Target, Cupin type-2 domain-containing protein: MSGLIRKSLDSPEETRPFEDDMGKLELVNVTSGAVGRATFQPGWQWSKHVKPIAKTDSCQAAHMGYVISGRMKIVMDDGQDMEFGPGDLMICPPGHDAWILGDEPCVVIDWTGVADYAKR

Starting binder: SREFFLEQEERNWDILMEASIAAVQAVHAGDVQGALELAAEIEEIGEEALEEMAEELEEADDPEFAQEIFDEVADRYENARVAFYLLAEEAANQ

The two are predicted to dock like this:
Amino acid sequence: MSGLIRKSLDSPEETRPFEDDMGKLELVNVTSGAVGRATFQPGWQWSKHVKPIAKTDSCQAAHMGYVISGRMKIVMDDGQDMEFGPGDLMICPPGHDAWILGDEPCVVIDWTGVADYAKR
Amino acid sequence: SREFFLEQEERNWDILMEASIAAVQAVHAGDVQGALELAAEIEEIGEEALEEMAEELEEADDPEFAQEIFDEVADRYENARVAFYLLAEEAANQ
């Protein structure tokens, strides 16, 4: 059976805003999952703008994603940290905080852990 | 057993990590076909893994736990497949 599907993140099926208008996660649902495009505004930090929604001490989502534009820093609960910029693959285990570096929005495609991310 | 499903979840993560590395390398090279081939490979690998898991699910001691892992693995393979099509578009823009 052909499973040919076309969906565009420019026509998302769901959009989840972060707190204080600091960005959004746009989702397209596929067969049984979801792929997202997250746009993070300058000044965004998970512990400020997603934590009020998630209500956990740190982000517990596991991520596999790709940075389209902008720059982000991720700090794991154990203190390991890393910066990511355009063209970088992010593989990020549960238990972290993150924030945007610089004055440009950070745009990331994420194909793991977005089904419940920032879901009210 | 629970161990079988946890091993499948770990295997799924490792396979997708390796495939994601290769997909991003295809983007950096402008290799649209390479990204598309990875999407097809992940679909095939996922179908085989889910078939094996479905057989084990029929005899699972903890069927609710087993079903949750099955669904998670299915979602992750499918999400990666779709994402790799999006990465193929990105490769075309290099």

All structures and binding outcomes here were computed predictions, not measurements.

Following A83W/L87Y, the binder was predicted to bind far more weakly than the starting design, which remained the running best. On binder helix 3, Ala83 had rested against target Trp111, and Leu87 against target Tyr66 and Trp111. The variant could not be placed reliably on the target. Adding large aromatic rings where the helix already met aromatic side chains probably overcrowded the site.

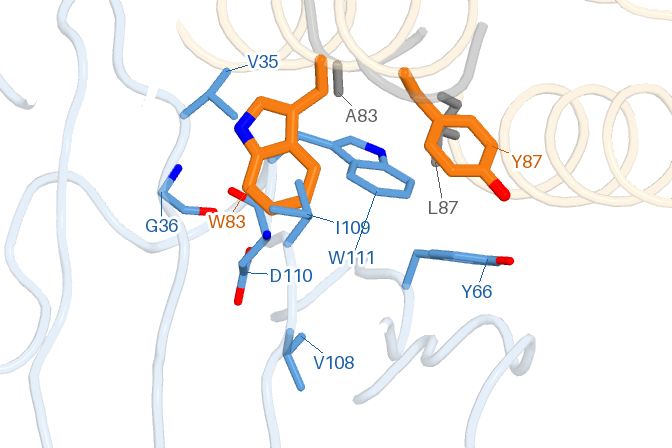
A83W/L87Y laid onto the earlier design's pose, with old side chains gray, new ones orange and target residues, including Tyr66 and Trp111, blue. Only one of the repeated predictions is pictured each time, with dashes for its possible hydrogen bonds; the text counts only contacts that most of the models share.

With W13F/N79D/L86W, predicted binding suffered severely, and no dependable complex emerged. Binder Trp13, on helix 1, had covered target Ala62, Met64 and Ile91. On helix 3, Asn79 had hydrogen-bonded to the target's Ala34 backbone, while Leu86 had only grazed target Leu9 and Val35. A smaller ring at 13, a charge at 79 or extra bulk at 86 could each have been responsible.

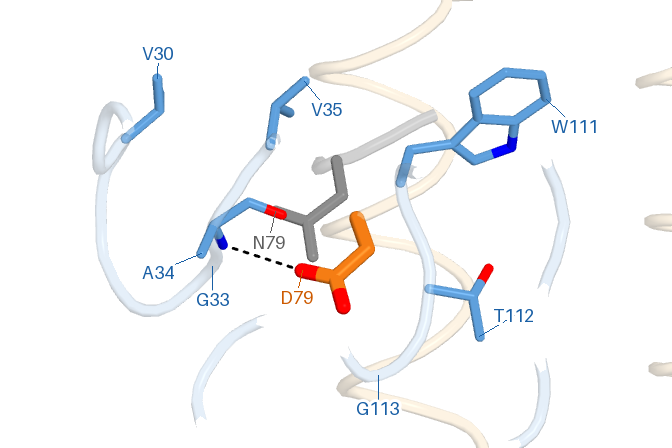
N79D among target Gly33, Ala34, Val35 and Trp111.

R81Y/L87T yielded a binder expected to grip much less firmly than the running best. Binder Arg81 had merely brushed target Gly3, whereas Leu87 had lain against target Tyr66 and Trp111. Short, polar threonine would plausibly cover those rings poorly, though without a trustworthy bound structure the two mutations could not be separated.

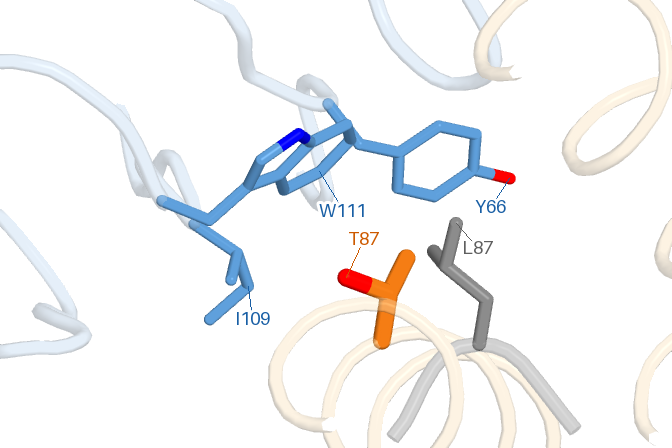
L87T beside target Tyr66, Ile109 and Trp111.

After D75Y/A80H, modelled binding was far weaker, and the binder's placement became uncertain. On helix 3, Asp75 had hydrogen-bonded to target Ser32 and leaned on the Ser32–Gly33 loop, and Ala80 had sat just within reach of target Trp111. Both replacements were much larger and may have pushed the helix away.

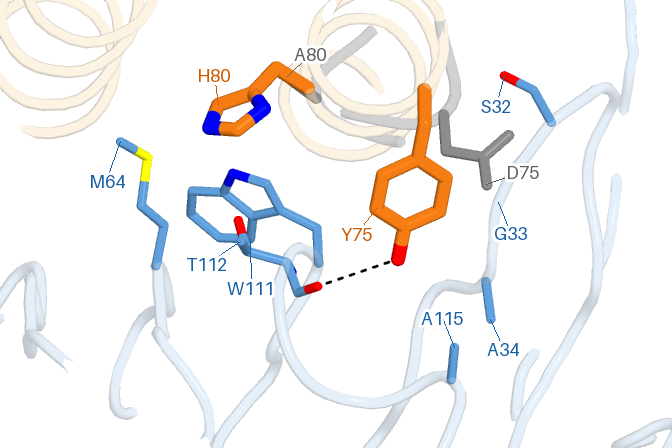
D75Y/A80H near target Ser32, Gly33 and Trp111.

With A40D/E78S, predicted binding improved greatly, and this variant became the running best. Binder position 40, on helix 2, had no persistent target contact before or after. Glu78 had lain against target Val30 and Thr31, hydrogen-bonding to the latter; Ser78 bonded to target Asn29 instead. Binder Asn79 gained hydrogen bonds to target Asn29 and the Ser32 backbone while losing its packing against Gly33. Binder Trp13 traded target Ile91 for Thr112, and Asp75 lost its bond to target Ser32. The short serine may have let helix 3 settle against this loop, although its effect was not isolated from A40D.

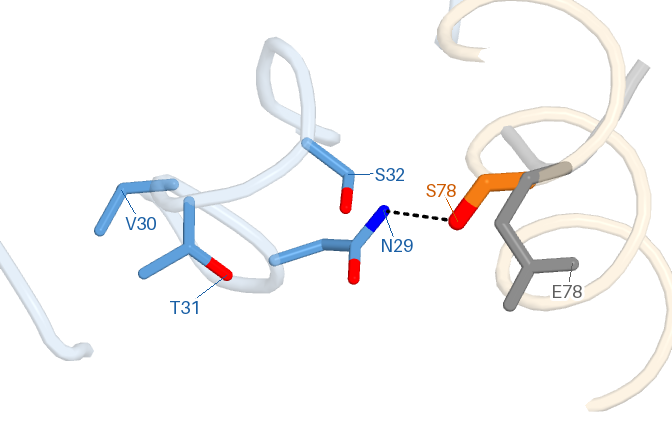
E78S beside target Asn29, Val30, Thr31 and Ser32.

R81H/E90K gave a binder with a far looser predicted grip than the new running best, and no reliable docking. Binder Arg81 had by now formed a hydrogen bond to the target's Gly3 backbone, which the shorter histidine might not reach. Glu90 had rested on target Tyr66, and lysine reversed its charge. Either change could have mattered.

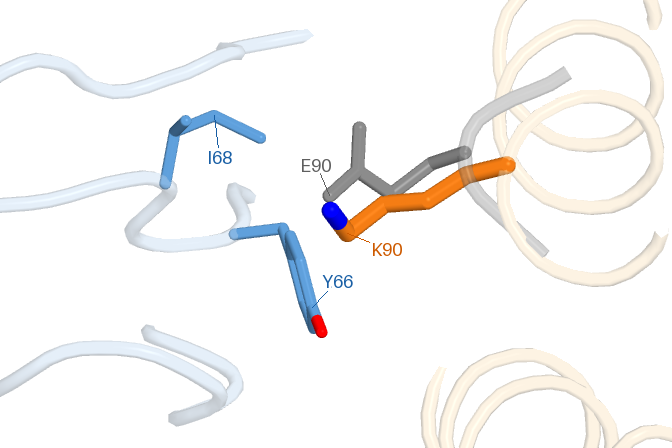
E90K near target Tyr66 and Ile68.

Following E43Q/D75H, the binder was computed to bind much more weakly. Gln43, on helix 2, only skimmed target Ser2. His75 met target Ser32 and Gly33 and bonded to the Ser32 backbone. Binder Asn79 picked up target Gly33 and a bond to the Trp111 backbone, and Val82 reached target Val30. However, binder Ser78 and Asn79 lost their bonds to target Asn29, and Ser20 its packing against target Trp111. The new contacts apparently did not repay these losses.

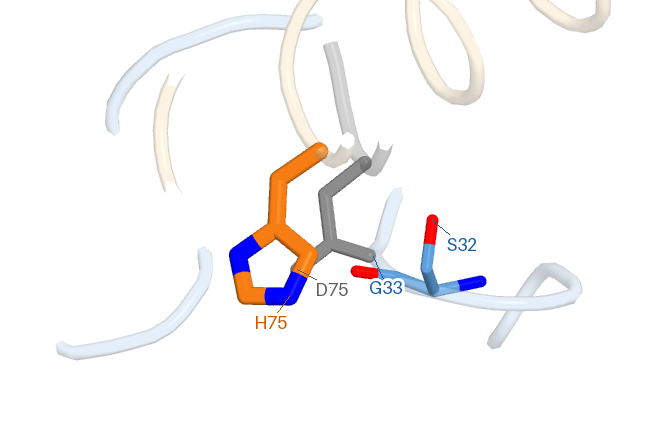
D75H beside target Ser32 and Gly33.

In the case of S20L/D75L, predicted binding suffered heavily, leaving no credible bound arrangement. Binder Ser20, on helix 1, had nestled against target Trp111 and hydrogen-bonded to it, while Asp75 had touched target Ser32. Leucine side chains cannot hydrogen-bond, and the one at 20 also needed more room, so at least one of these sites seemed poorly suited to added hydrophobic bulk.

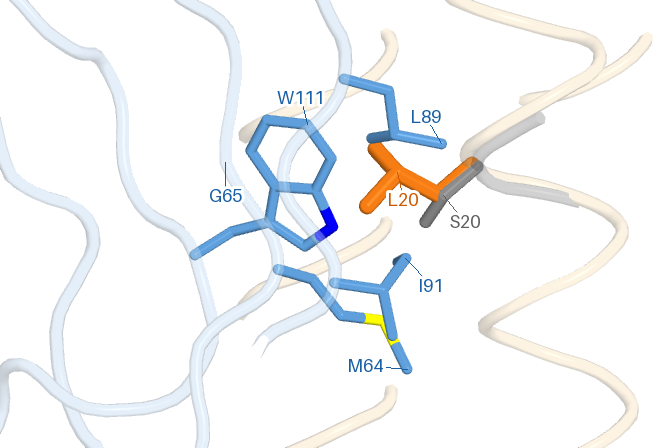
S20L laid onto the earlier design's pose, near target Met64, Leu89 and Trp111.

I21L/E43D/A83V produced a binder expected to hold the target far less firmly than the running best. Binder Ile21 had contacted target Leu89, Ala83 had contacted target Trp111, and Glu43 had lacked a lasting partner. Although each mutation looked conservative, the complex was no longer well defined. Branched valine may have been too large at 83, but the reshaped side chain at 21 could also have contributed.

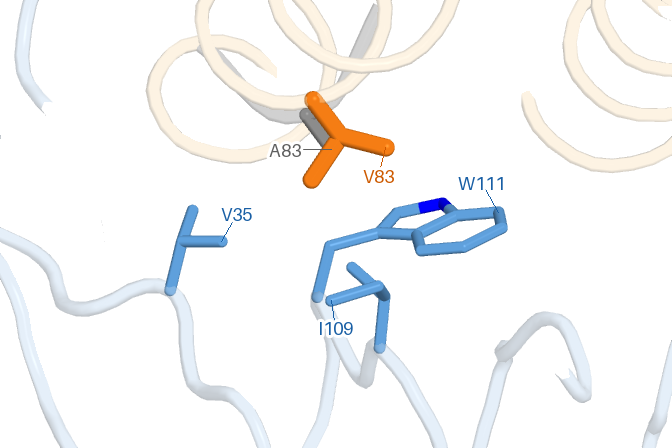
A83V beside target Val35, Ile109 and Trp111.

After D40N/N79D/A83K, the binder was predicted to bind far more weakly and had no settled position. Binder Asp40 had made no steady contact, but Asn79 had bonded to target Asn29 and the backbones of Ser32 and Ala34. Aspartate keeps asparagine's shape but cannot donate side-chain hydrogen bonds, which probably disrupted that network. Lysine at 83 also put a long, charged chain where alanine had met target Trp111.

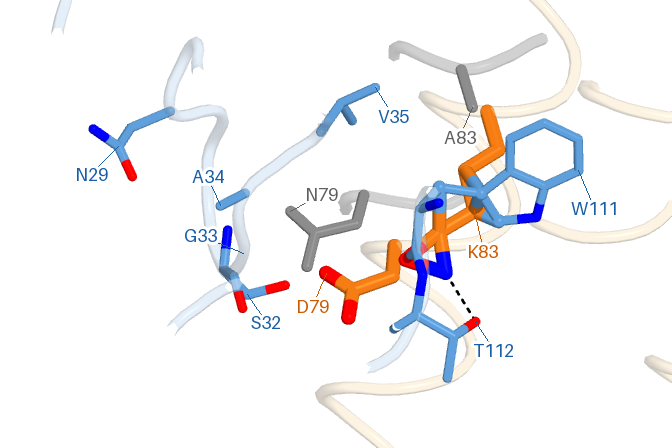
N79D/A83K among target Asn29, Ser32, Ala34 and Trp111.

With S78D/A83V, computed binding fell sharply, and the binder could not be positioned with confidence. Aspartate may have disturbed the hydrogen bond between binder Ser78 and target Asn29. Valine again enlarged position 83 against target Trp111, adding to the suspicion that little more than a methyl group fitted there.

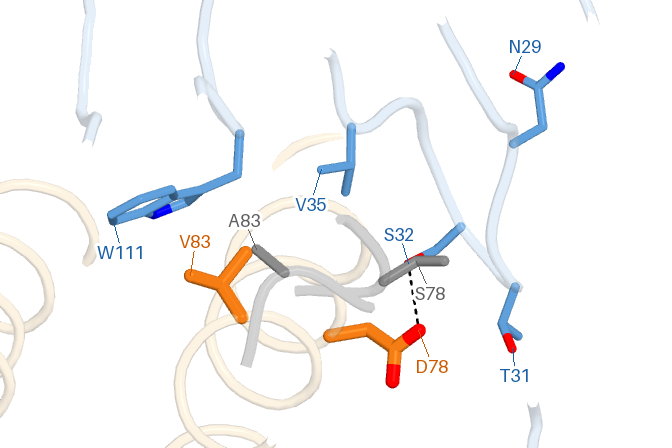
S78D/A83V near target Asn29, Val35 and Trp111.

D75Y/Q94M yielded a binder modelled to grip much less firmly than the running best. The binder's terminal residue 94 had no stable target contact in either form. Tyr75 left target Ser32 for Gly33 and Ala115, bonding to the latter's backbone. As with histidine at 75, binder Asn79 gained target Gly33 and the Trp111 backbone, and Val82 gained target Val30. Binder Ser78 and Asn79 again lost target Asn29, and Asn79 also lost the Ser32 backbone. A ring at 75 seemed to dislodge this polar network.

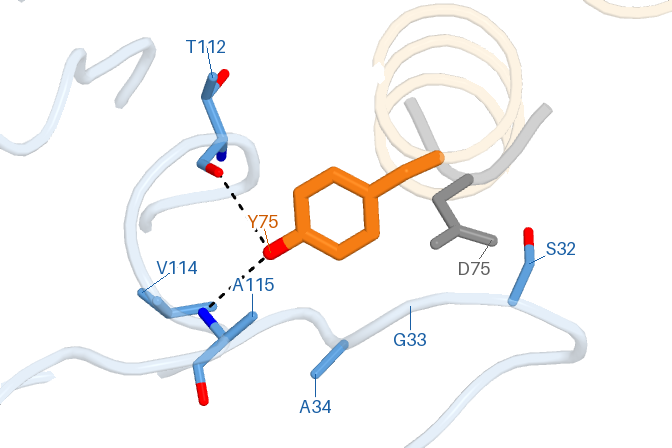
D75Y near target Ser32, Gly33 and Ala115.

Following E43T/A83W/F84V, the binder was expected to bind far more weakly, and its position on the target was left in doubt. Binder Glu43 had held no consistent contact, whereas Ala83 and Phe84 had both lain against target Trp111. Shrinking residue 84 apparently did not make room for tryptophan at 83, perhaps because consecutive side chains on a helix point in different directions. Losing the phenylalanine ring may have carried a cost of its own.

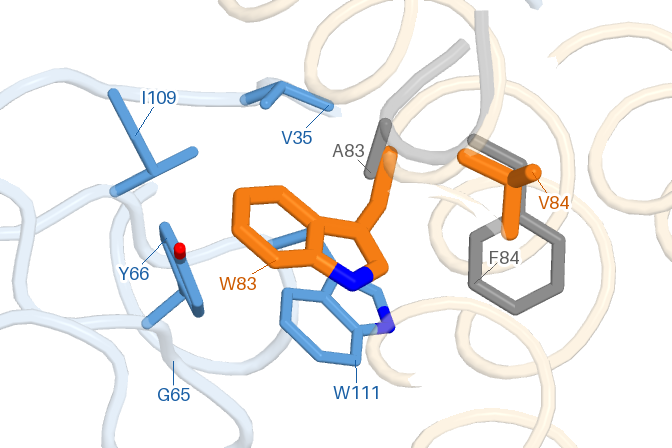
A83W/F84V near target Val35, Tyr66 and Trp111.

With S1G/E9R/D75N, predicted binding improved, and all three mutations were carried into the running best. Binder positions 1 and 9 had no regular target contact before or after, and Asn75 lay against target Ser32 just as aspartate had. The contacts did not explain the gain. Reducing the binder's negative charge without adding bulk at 75 was one possible reason.

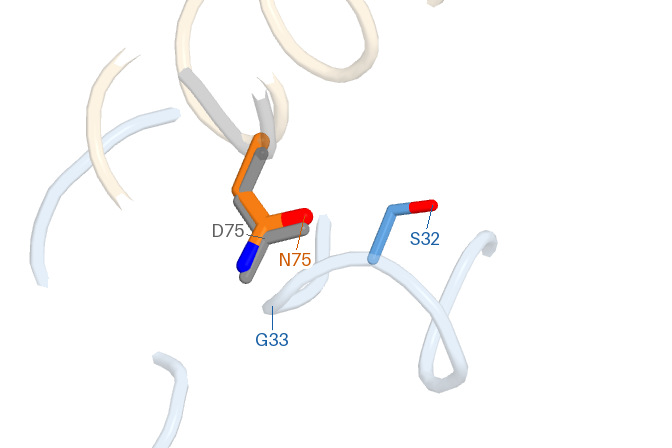
D75N beside target Ser32 and Gly33.

R9E/A49D/S78E gave a binder computed to grip less firmly than the new running best. Binder positions 9 and 49, on helices 1 and 2, had no enduring target partner in either form. Ser78 had hydrogen-bonded to target Asn29, but the longer glutamate only grazed Asn29 and Ser32, and binder Val82 also lost its packing against Asn29. This fitted the idea that a short, neutral side chain suited the loop, although all three mutations also made the binder more negative.

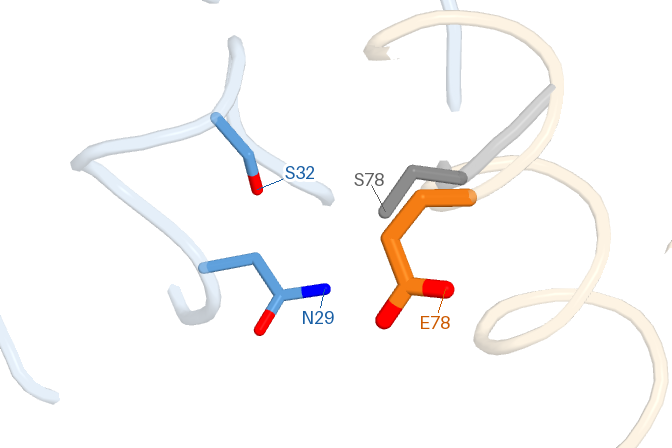
S78E beside target Asn29 and Ser32.

After W13Y/L16A/A83I, the binder was predicted to bind much more weakly, with no convincing complex. On helix 1, Trp13 had covered target Ala62, Met64 and Thr112, and Leu16 had joined it against Met64. Both replacements were smaller and probably left this largely nonpolar patch less well covered. Isoleucine at 83 may also have crowded target Trp111, as suspected for the other enlargements there.

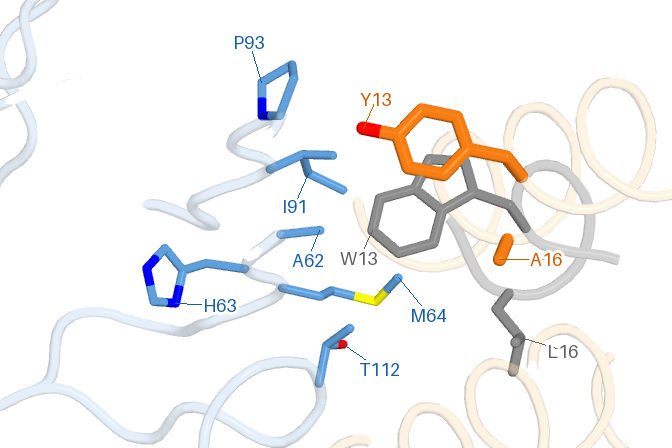
W13Y/L16A near target Ala62, Met64 and Thr112.

In the case of V27W/F84Y, modelled binding suffered badly, and the bound orientation became unreliable. Binder Val27, on helix 1, had made only glancing contact with target Tyr66, and Phe84 by now only skimmed target Trp111. Such light contact did not necessarily mean spare room: the large indole at 27 or the added hydroxyl at 84 may have been hard to accommodate.

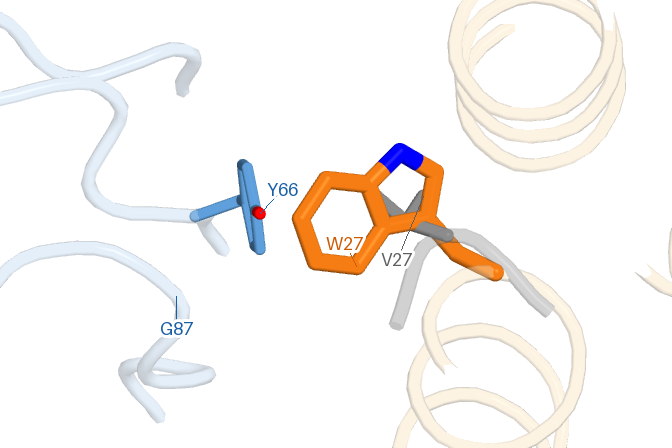
V27W near target Tyr66 and Gly87.

S20L/N75D yielded a binder expected to grip far less firmly than the running best, and it could not be seated dependably on the target. Leucine again removed the hydroxyl with which binder Ser20 had bonded to target Trp111. Position 75, next to target Ser32, merely returned to the aspartate that earlier designs had tolerated. S20L was therefore the likelier main cause, though it was never tried alone.

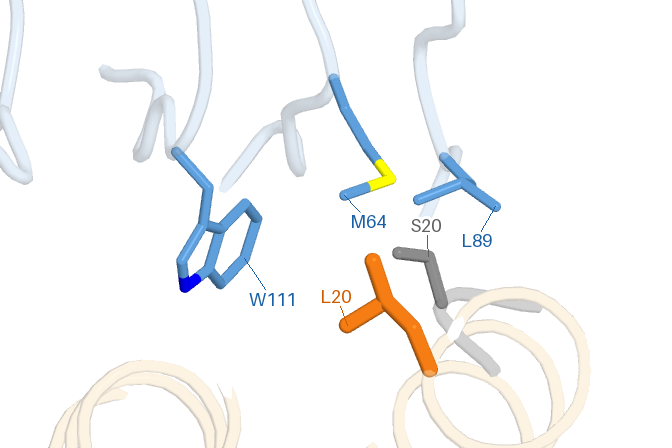
S20L beside target Met64, Leu89 and Trp111.

The best design overall carried S1G/E9R/A40D/D75N/E78S. It was predicted to bind far more strongly than the starting binder, through a confidently modelled interface.

Final binder: GREFFLEQRERNWDILMEASIAAVQAVHAGDVQGALELADEIEEIGEEALEEMAEELEEADDPEFAQEIFDEVANRYSNARVAFYLLAEEAANQ

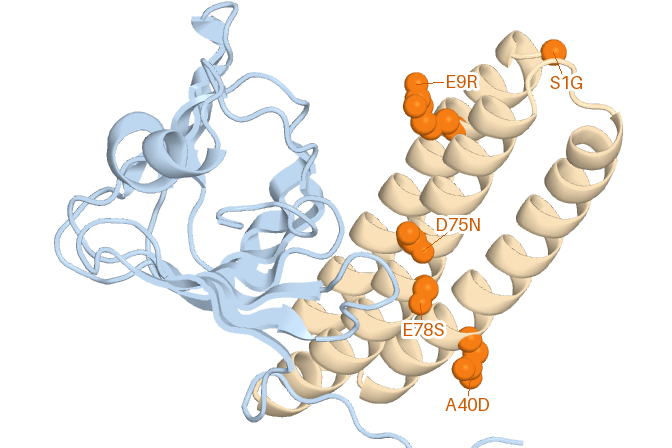
The whole final complex, with the target pale blue, the binder pale orange and side chains that differ from the start as orange spheres.

Taken together, the predictions favored a binder that laid helices 1 and 3 over the target's nonpolar strand surface and Trp111. On helix 1, this meant a large aromatic at 13 and aliphatic or similarly nonpolar side chains at 16, 17, 21 and 24, covering target Met64, Tyr66, Leu89 and Ile91, with His28 bonding to the target's Gly87 backbone. On helix 3, Val82, Leu86 and Leu87 extended the hydrophobic cover to target Val35, Leu9, Tyr66 and Trp111. Against Trp111 itself, the predictions also favored two small binder residues: a hydrogen-bonding serine at 20 and alanine at 83.

At the target loop from Asn29 to Ala34, the favored side chains were short, polar and uncharged. Binder Asn75 lay against target Ser32, Ser78 bonded to target Asn29, and Asn79 tied that same residue to the loop backbone. The predictions argued against anything larger than alanine at 83, leucine at 20, rings at 75, acidic residues at 78 or 79, and thinning the nonpolar cover at 13, 16 or 87. Because every variant combined several mutations, these preferences remained inferences, best supported where the same pattern recurred.